The target was an Smr domain-containing protein from Eubacteriales.

Target sequence: MEIINIEQGHPTVQQAMVKLQNGIYRVRATGQPVAKIVHGYGSSGTGGAIKQAIGMELRKYISRGMIKSYCPGEDFGPFSSAGREMNAKHPSVSRDRDWGLQNDGITVIMFK

Starting nanobody (VHH), numbered sequentially along the chain: EVQLLESGGGEVQPGGSLRLSCAASGFTFRDYDMSWYRQAPGKQREWVSTIGADLTTFYAESVKGRFTISRDNAKNTLYLQMSSLRAEDTAVYYCATAAIVWDPDGGWRPKIYWGQGTLVTVKP

This is the structural model for those sequences.
């Protein structure tokens, strides 16, 4: 799965959102159906300003038609309807090393 | 308290068969999706198969056609029938379920409950 790493180099939230935008444009240009965003800090409610910002930012990309949907790492697996729907459309997602492991440090996006 | 206890692991020749069981307690078993995962030495734990509360089944591509997941809601028991076993199937096999739990810092969140695992060794 294509990787968009937005945590490397200890960026500010603003710098991480720039990395996200550049990564989304890069992977969209390849025609790949899905990508994994690595944002590192994924623990629920314990912090992670980048993780908190990513949901709002991805919803903007959805409204602009640049991505179709996203699946937080905690829902990326066989116990969630979002994960099951993504796997039905793109069978390769269940072969990913993070599938079904509730990795809070990643988010998977599906392109339009 | 959610408890999952796997059994039925052991050594088997290539091409052989084993049946794994998982005894479940501490929750209403029939209402929950159940899964098998496995972890080979030195590797990440990986998903193998899921059976829904509605009895719909799902399989990883690496096991499709060789493994069959099933459940007995009267006995609160999950099964994995493994056949045509290969060396790459050698792993500790884990029973799992997920529930939504309250986290005071993050609200309602999914949590996976794991068994202790049962070792399956396919001889070279």
């Amino acid at each position: 799965m294509e990787i968009i790493n937005i945590e490397q180099g200890h960026p500010t939230v603003q710098q991480a959102m720039v990395k996200l935008q550049n990564g989304i444009y890069r992977v969209r240009a390849t025609g790949q159906p899905v990508a994994k965003i690595v944002h590192g800090y994924g623990s629920s409610g314990t912090g992670g300003a980048i993780k908190q910002a990513i949901g709002m930012e991805l919803r903007k990309y959805i409204s602009r038609g640049m991505i179709k949907s996203y699946c937080p790492g905690e829902d990326f697996g066989p116990f969630s309807s979002a994960g099951r729907e993504m796997n039905a459309k793109h069978p390769s997602v269940s072969r990913d090393r993070d599938w079904g492991l509730q990795n809070d440090g990643i988010t998977v996006i599906m392109f339009k | 308290e959610v408890q999952l206890l796997e059994s039925g692991g052991g050594e088997v020749q290539p091409g052989g068969s084993l049946r794994l069981s998982c005894a479940a307690s501490g929750f209403t078993f029939r209402d929950y999706d159940m899964s098998w995962y496995r972890q080979a030495p030195g590797k990440q734990r990986e998903w193998v198969s899921t059976i829904g509360a509605d009895l719909t089944t799902f399989y990883a591509e690496s096991v499709k056609g060789r493994f069959t997941i099933s459940r007995d809601n009267a006995k609160n028991t999950l099964y994995l029938q493994m056949s045509s076993l290969r060396a790459e199937d050698t792993a500790v096999y884990y029973c799992a379920t997920a529930a939504i739990v309250w986290d005071p810092d993050g609200g309602w969140r999914p949590k996976i409950y794991w068994g202790q695992g049962t070792l399956v060794t396919v001889k070279p």

All structures and binding outcomes below were computed predictions, with no experiment behind them.

The first candidate carried A98G in CDR3 of the starting nanobody, which served as the initial template. Binder Ala98 had rested against target Phe79. The variant's predicted affinity probably sank below the template's, and the edit was dropped. No reliable bound arrangement emerged. Glycine may have cost a useful methyl contact with the aromatic ring, or made the base of CDR3 too flexible.

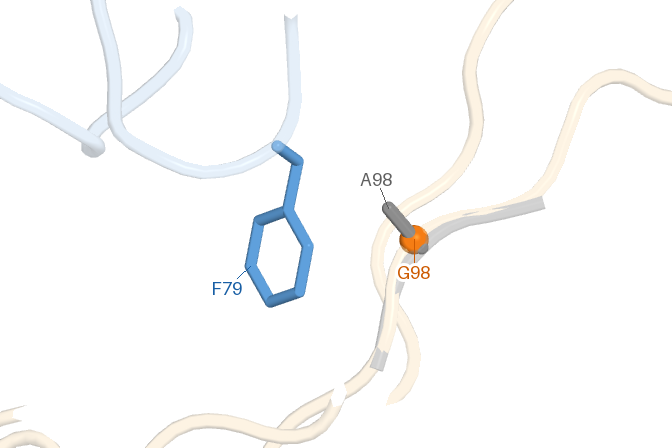
A98G beside target Phe79, overlaid on the template's pose, with the old side chain gray, the new residue orange and the target blue. These views use one predicted model apiece and draw its polar contacts as dashes; the text goes by what most predictions agree on, which may be fewer bonds.

The next candidate combined A98W, R109L, K111H and I112Q in CDR3. Binder Ala98 and Ile112 had contacted target Phe79, and Ile112 had also met target Gln102 through packing and a backbone hydrogen bond. Binder Arg109 had formed a salt bridge with target Glu74, while Lys111 grazed target Gln102. The predicted affinity class was severely compromised, and the template was retained. The complex could not be modelled with confidence. Crowding by tryptophan, loss of the charge pair and a more polar residue at 112 could each have contributed.

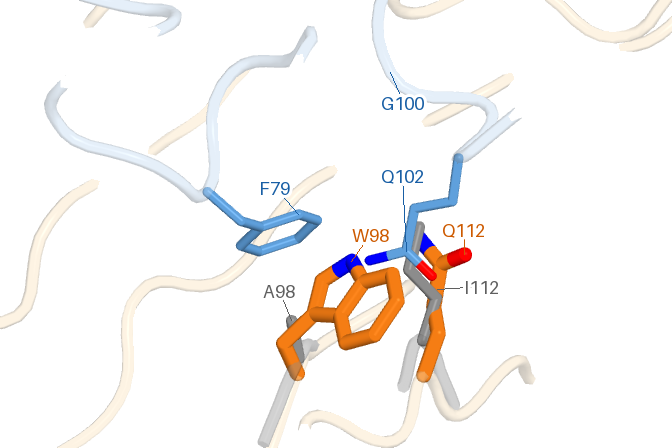
A98W and I112Q on the template's pose, with target Phe79, Gly100 and Gln102.

P110L replaced a CDR3 proline that had only brushed target Glu74, Asp75 and Gln102. Against the template, it likely won on predicted binding by a wide margin, and it became the new template. Binder Leu110 packed against target Phe79 and made a backbone hydrogen bond to target Gln102. Elsewhere in the binder, Ala96 gained contact with Phe79, Tyr37 lost it, and Ile112 gave up its backbone bond to Gln102. Leucine plausibly covered the ring with more nonpolar surface while supplying a backbone NH, which proline lacks.

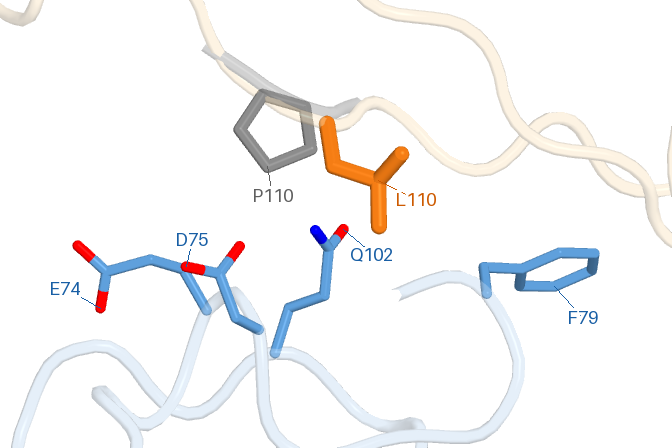
P110L with target Glu74, Asp75, Phe79 and Gln102.

G52Y in CDR2 was then combined with A98Y, R109K and I112S. In this template, binder Gly52 and Arg109 had no persistent partner, Ala98 lay against target Phe79, and Ile112 touched target Phe79 and Gln102. With these edits in place, the target was predicted to be engaged far worse, and none was kept. No dependable pose was found. Tyrosine at 98 may have crowded the ring while serine at 112 withdrew nonpolar cover, although neither effect was isolated.

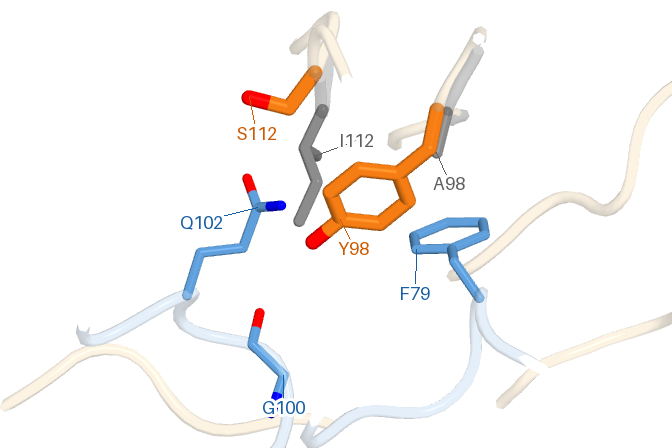
A98Y and I112S on the template's pose, with target Phe79, Gly100 and Gln102.

Another candidate spread D31N, A53S, F58L and D105L across the CDRs. Binder Phe58 had by now only a glancing contact with target Arg84, and the other replaced residues had no steady contacts. The variant's predicted affinity probably rose above the template's, and all four edits were carried forward. Binder Leu58 packed against target Arg84, while the other new residues remained unengaged. Leucine may have suited the aliphatic stem of arginine better than a rigid ring did, but the gain could not be assigned to one edit.

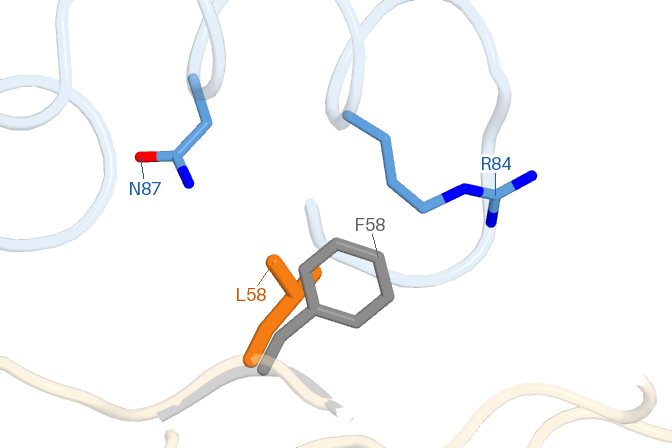
F58L with target Arg84 and Asn87.

D33F, S35I, A98F and I112Y altered binder residues that all bordered target Phe79. Binder Asp33 had also formed a salt bridge with target Arg84, and Ile112 had touched target Gln102. The computed affinity class was heavily compromised, so the template stood. The binder's placement was uncertain. Although hydrophobic groups generally suit phenylalanine, these larger ones probably left it too little room, and phenylalanine at 33 could not preserve the salt bridge.

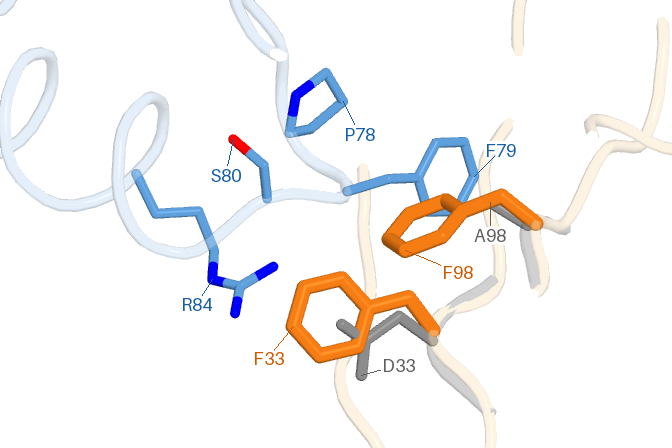
D33F and A98F on the template's pose, with target Pro78, Phe79, Ser80 and Arg84.

T50L, T97L, A98W and L110Q came next. Binder Thr50 had leaned on target Pro78, while Ala98, Leu110 and, marginally, Thr97 had met target Phe79. Against the template, the set likely lost badly on predicted binding and was discarded. Modelling gave no trustworthy complex. A bulky indole at 98 and a polar amide at 110 were plausible liabilities beside the ring, though the threonine replacements could also have mattered.

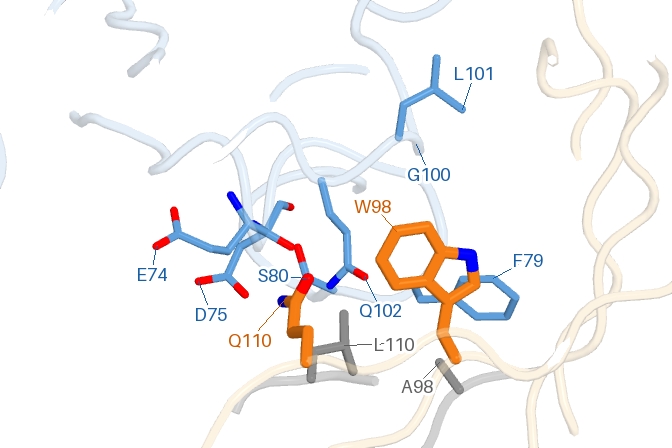
L110Q and A98W on the template's pose, with target residues including Phe79 and Gln102.

S35Y changed only binder Ser35, a CDR1 residue that had sat against target Phe79. With tyrosine in place, the target was expected to be engaged much worse than by the template, and serine stayed. New contacts could not be assigned reliably. A phenol ring probably needed more space than this position offered.

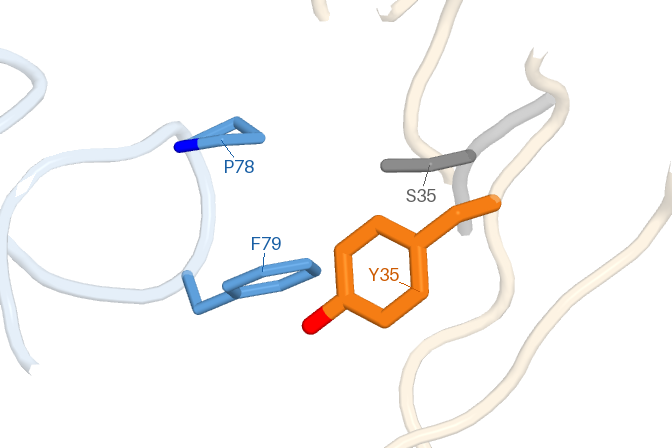
S35Y with target Pro78 and Phe79.

S35M put a flexible, unbranched side chain at the same contact with target Phe79. The variant's modelled affinity probably fell far below the template's, and it was set aside. No convincing pose resulted, suggesting that flexibility did not make up for the added length.

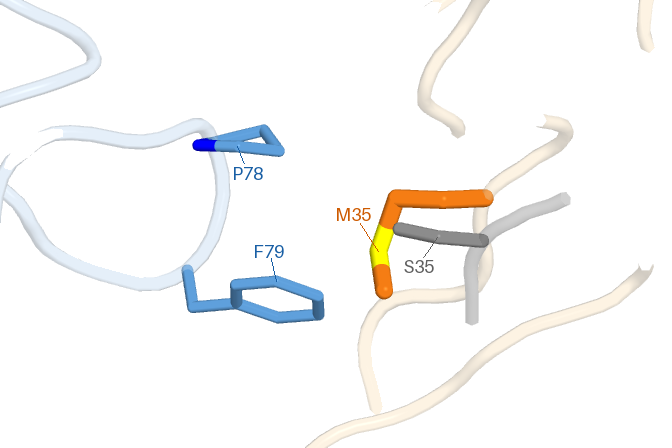
S35M with target Pro78 and Phe79.

S35F exchanged the same serine, next to target Phe79, for a nonpolar aromatic residue. Its predicted affinity class was strongly compromised, and the edit was not retained. The bound geometry was unresolved. Aromatic rings can stack favorably, but there was presumably no room for that here.

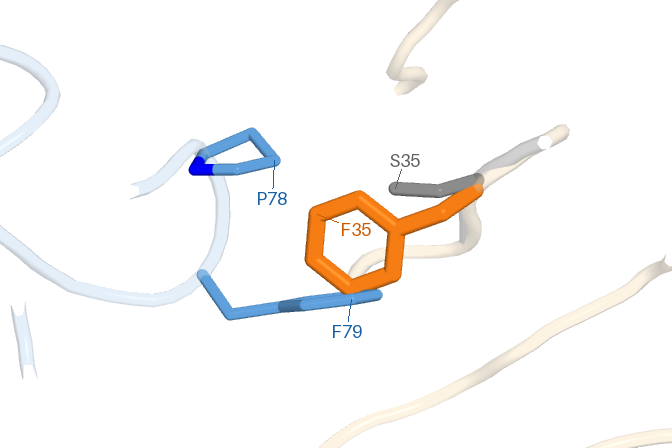
S35F on the template's pose, with target Pro78 and Phe79.

M34L, S53T, L55G and D103S were introduced together. Binder Met34 had skimmed target Phe79, whereas binder Ser53, Leu55 and Asp103 had no lasting contacts. Against the template, the candidate likely tied on predicted binding and was not adopted. Binder Leu34 remained marginal to the ring, and the others gained no partner. These positions apparently tolerated the changes because they contributed little to the interface.

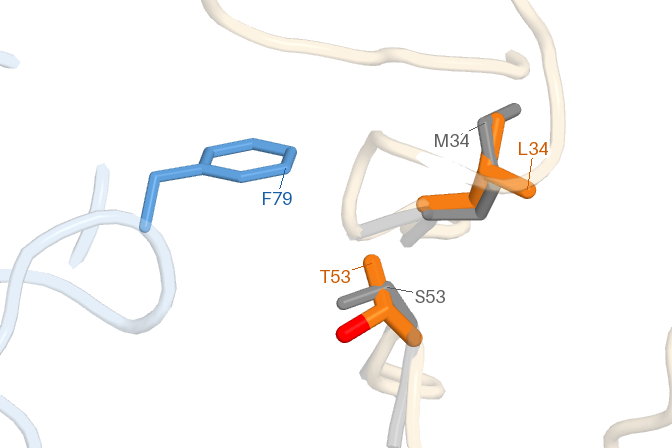
M34L and S53T, shown with target Phe79.

The following candidate carried D33I, M34I, T50S and L110W. Binder Asp33, Leu110 and, faintly, Met34 had touched target Phe79. Asp33 had also paired with target Arg84, and binder Thr50 had contacted target Pro78. With this set in place, modelled engagement was far worse than the template's, and the edits were dropped. No pose was well supported. Removal of the carboxylate and the bulk of tryptophan were both reasonable suspects.

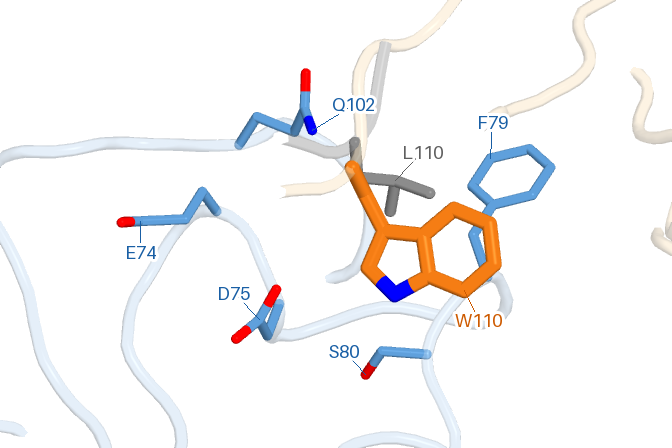
L110W with target Glu74, Asp75, Phe79, Ser80 and Gln102.

M34V, S35F, A96I and T97W again concerned the surroundings of target Phe79, which binder Ser35 and Ala96 had contacted closely and Met34 and Thr97 only lightly. The variant's predicted affinity probably dropped far below that of the template, which was kept. The model yielded no credible contacts. S35F had caused a large loss alone and may have sufficed here, leaving the other edits hard to judge.

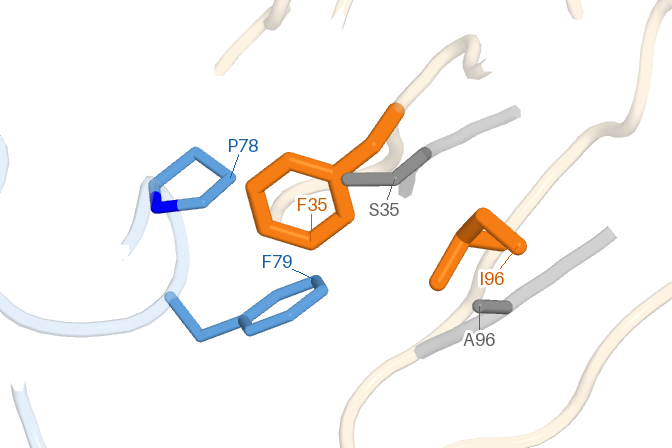
S35F and A96I with target Pro78 and Phe79.

D33N, S35R, A98L and L110D each replaced a binder residue packed against target Phe79, including the aspartate paired with target Arg84. The expected affinity class was severely compromised, and nothing was carried forward. The binder could not be positioned reliably. Burying charged groups beside a phenyl ring would probably be costly, as would extra bulk at 35 and 98, and neutral asparagine could not form a salt bridge.

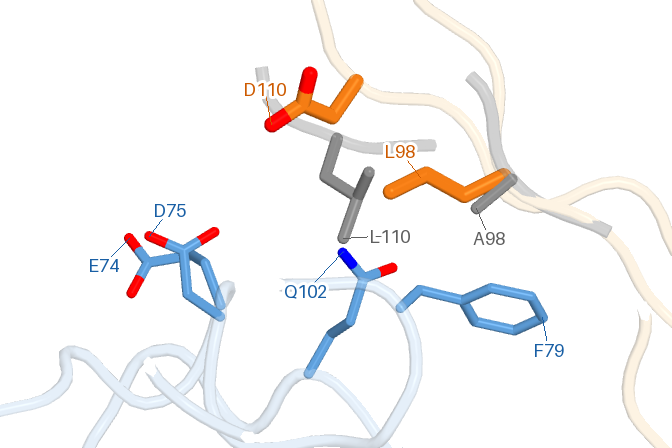
L110D and A98L on the template's pose, with target Glu74, Asp75, Phe79 and Gln102.

M34N, L58I, A96G and L110Y formed another candidate. Binder Leu58 had rested on target Arg84, while binder Ala96, Leu110 and, weakly, Met34 had met target Phe79. Against the template, it likely lost heavily on computed binding and was rejected. Its binding mode remained uncertain. Reshaping the cover over the ring may have hurt, as may a polar residue at 34, a position that usually points into the nanobody core.

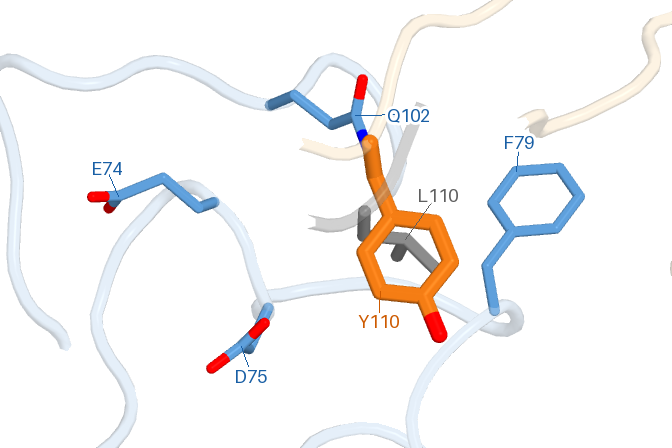
L110Y with target Glu74, Asp75, Phe79 and Gln102.

A96Y, T97M, L110Y and I112Q all lay in CDR3. Each old residue had touched target Phe79, Thr97 only slightly, and binder Leu110 and Ile112 had also engaged target Gln102. With these edits in place, the target was predicted to be held far worse, and the template was unchanged. The binder adopted a different pose. Its Tyr96 and Gln112 hydrogen-bonded to the backbone of target Leu101, against which Tyr96 also packed, while Met97 had no steady partner. Binder Tyr110 lay against target Glu74 and Gln102 and made a backbone hydrogen bond to target Asp104. None of the edited residues still packed against Phe79, and the new contacts apparently did not compensate.

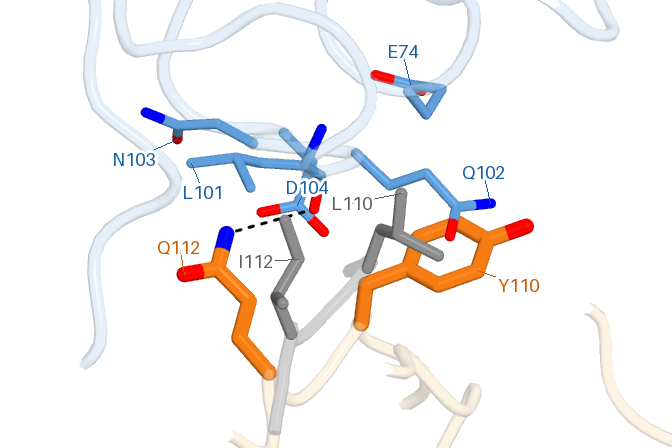
L110Y and I112Q with target Glu74, Leu101, Gln102, Asn103 and Asp104, the template overlaid on the variant's pose.

S53A restored the starting residue at a CDR2 position where serine had made no stable contact. The variant's predicted affinity probably stayed level with the template's, and Ser53 was retained. Alanine likewise found no partner, suggesting that A53S had contributed little to the earlier four-edit gain.

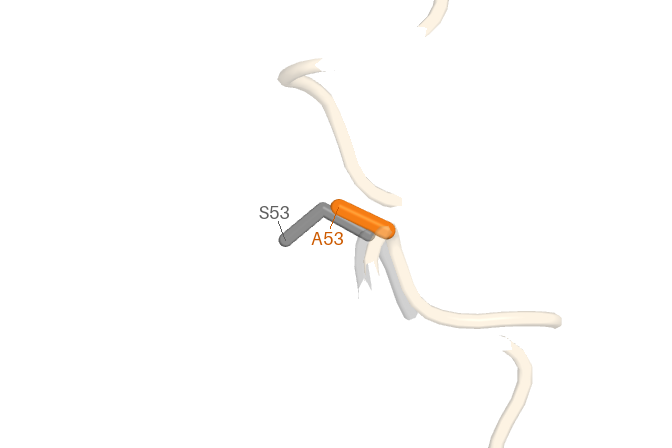
S53A, with no target residue near enough to be drawn.

S35T added a single methyl group to the binder serine adjoining target Phe79. The predicted affinity class was sharply compromised, and serine was again kept. Binder Thr35 still packed against the ring, so the contacts alone did not explain the loss. Together with the other edits at 35, the result suggested a space too tight even for a small branch.

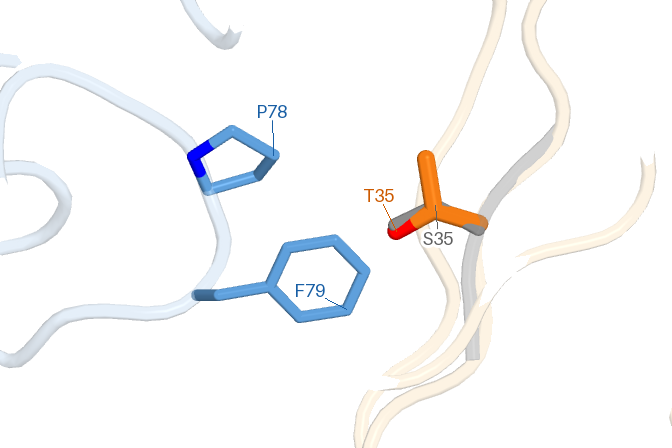
S35T with target Pro78 and Phe79.

S53T, L55G, G106R and R109K changed CDR2 and CDR3 residues that had no persistent target contacts. With these in place, the target was predicted to be engaged about as well as by the template, which was retained. Binder Arg106 packed against and hydrogen-bonded to target Tyr41 and formed a salt bridge with target Asp104, while the others stayed unengaged. The added contacts brought no evident net benefit, perhaps because ordering and desolvating an exposed arginine offset them.

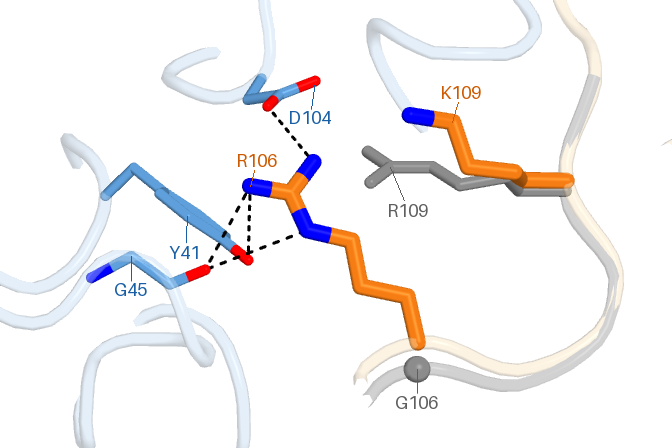
G106R and R109K with target Tyr41, Gly45 and Asp104.

The best design overall carried D31N, A53S, F58L, D105L and P110L. Its predicted binding was far better than the starting nanobody's, and its interface was modelled with moderate confidence.

Final sequence: EVQLLESGGGEVQPGGSLRLSCAASGFTFRNYDMSWYRQAPGKQREWVSTIGSDLTTLYAESVKGRFTISRDNAKNTLYLQMSSLRAEDTAVYYCATAAIVWDPLGGWRLKIYWGQGTLVTVKP

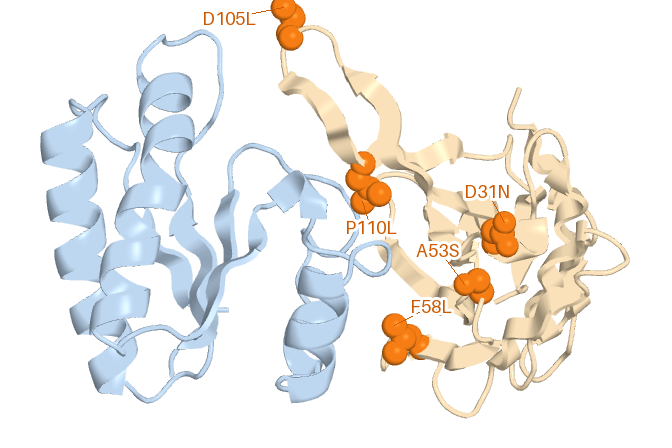
The final complex, with the target pale blue, the binder pale orange and side chains that differ from the start as orange spheres.

The predictions favored a binder that fitted closely around the target's loop residue Phe79, using small side chains at Ser35, Ala96 and Ala98 and aliphatic ones at Leu110 and Ile112. Single edits gave the clearest evidence, supporting serine at 35, alanine over glycine at 98 and leucine over proline at 110, where the backbone also bonded to target Gln102. Alongside this site, the binder's acidic Asp33 and nonpolar Leu58 engaged target Arg84, and binder Thr50 met target Pro78, although these were varied only in combinations. Unedited framework residues completed the interface: aromatic Tyr37 against target Gly100 and Leu101, polar Gln44 against target Arg97 and Leu101, and Trp47 against target Pro78, Ser94 and Trp99.

The predictions disfavored every enlargement tried at binder position 35, even threonine, as well as combinations that put bulky or charged groups around target Phe79 or removed binder Asp33. Edits at peripheral binder positions such as 53, 55, 103 and 106 were tolerated, but showed no clear advantage of their own.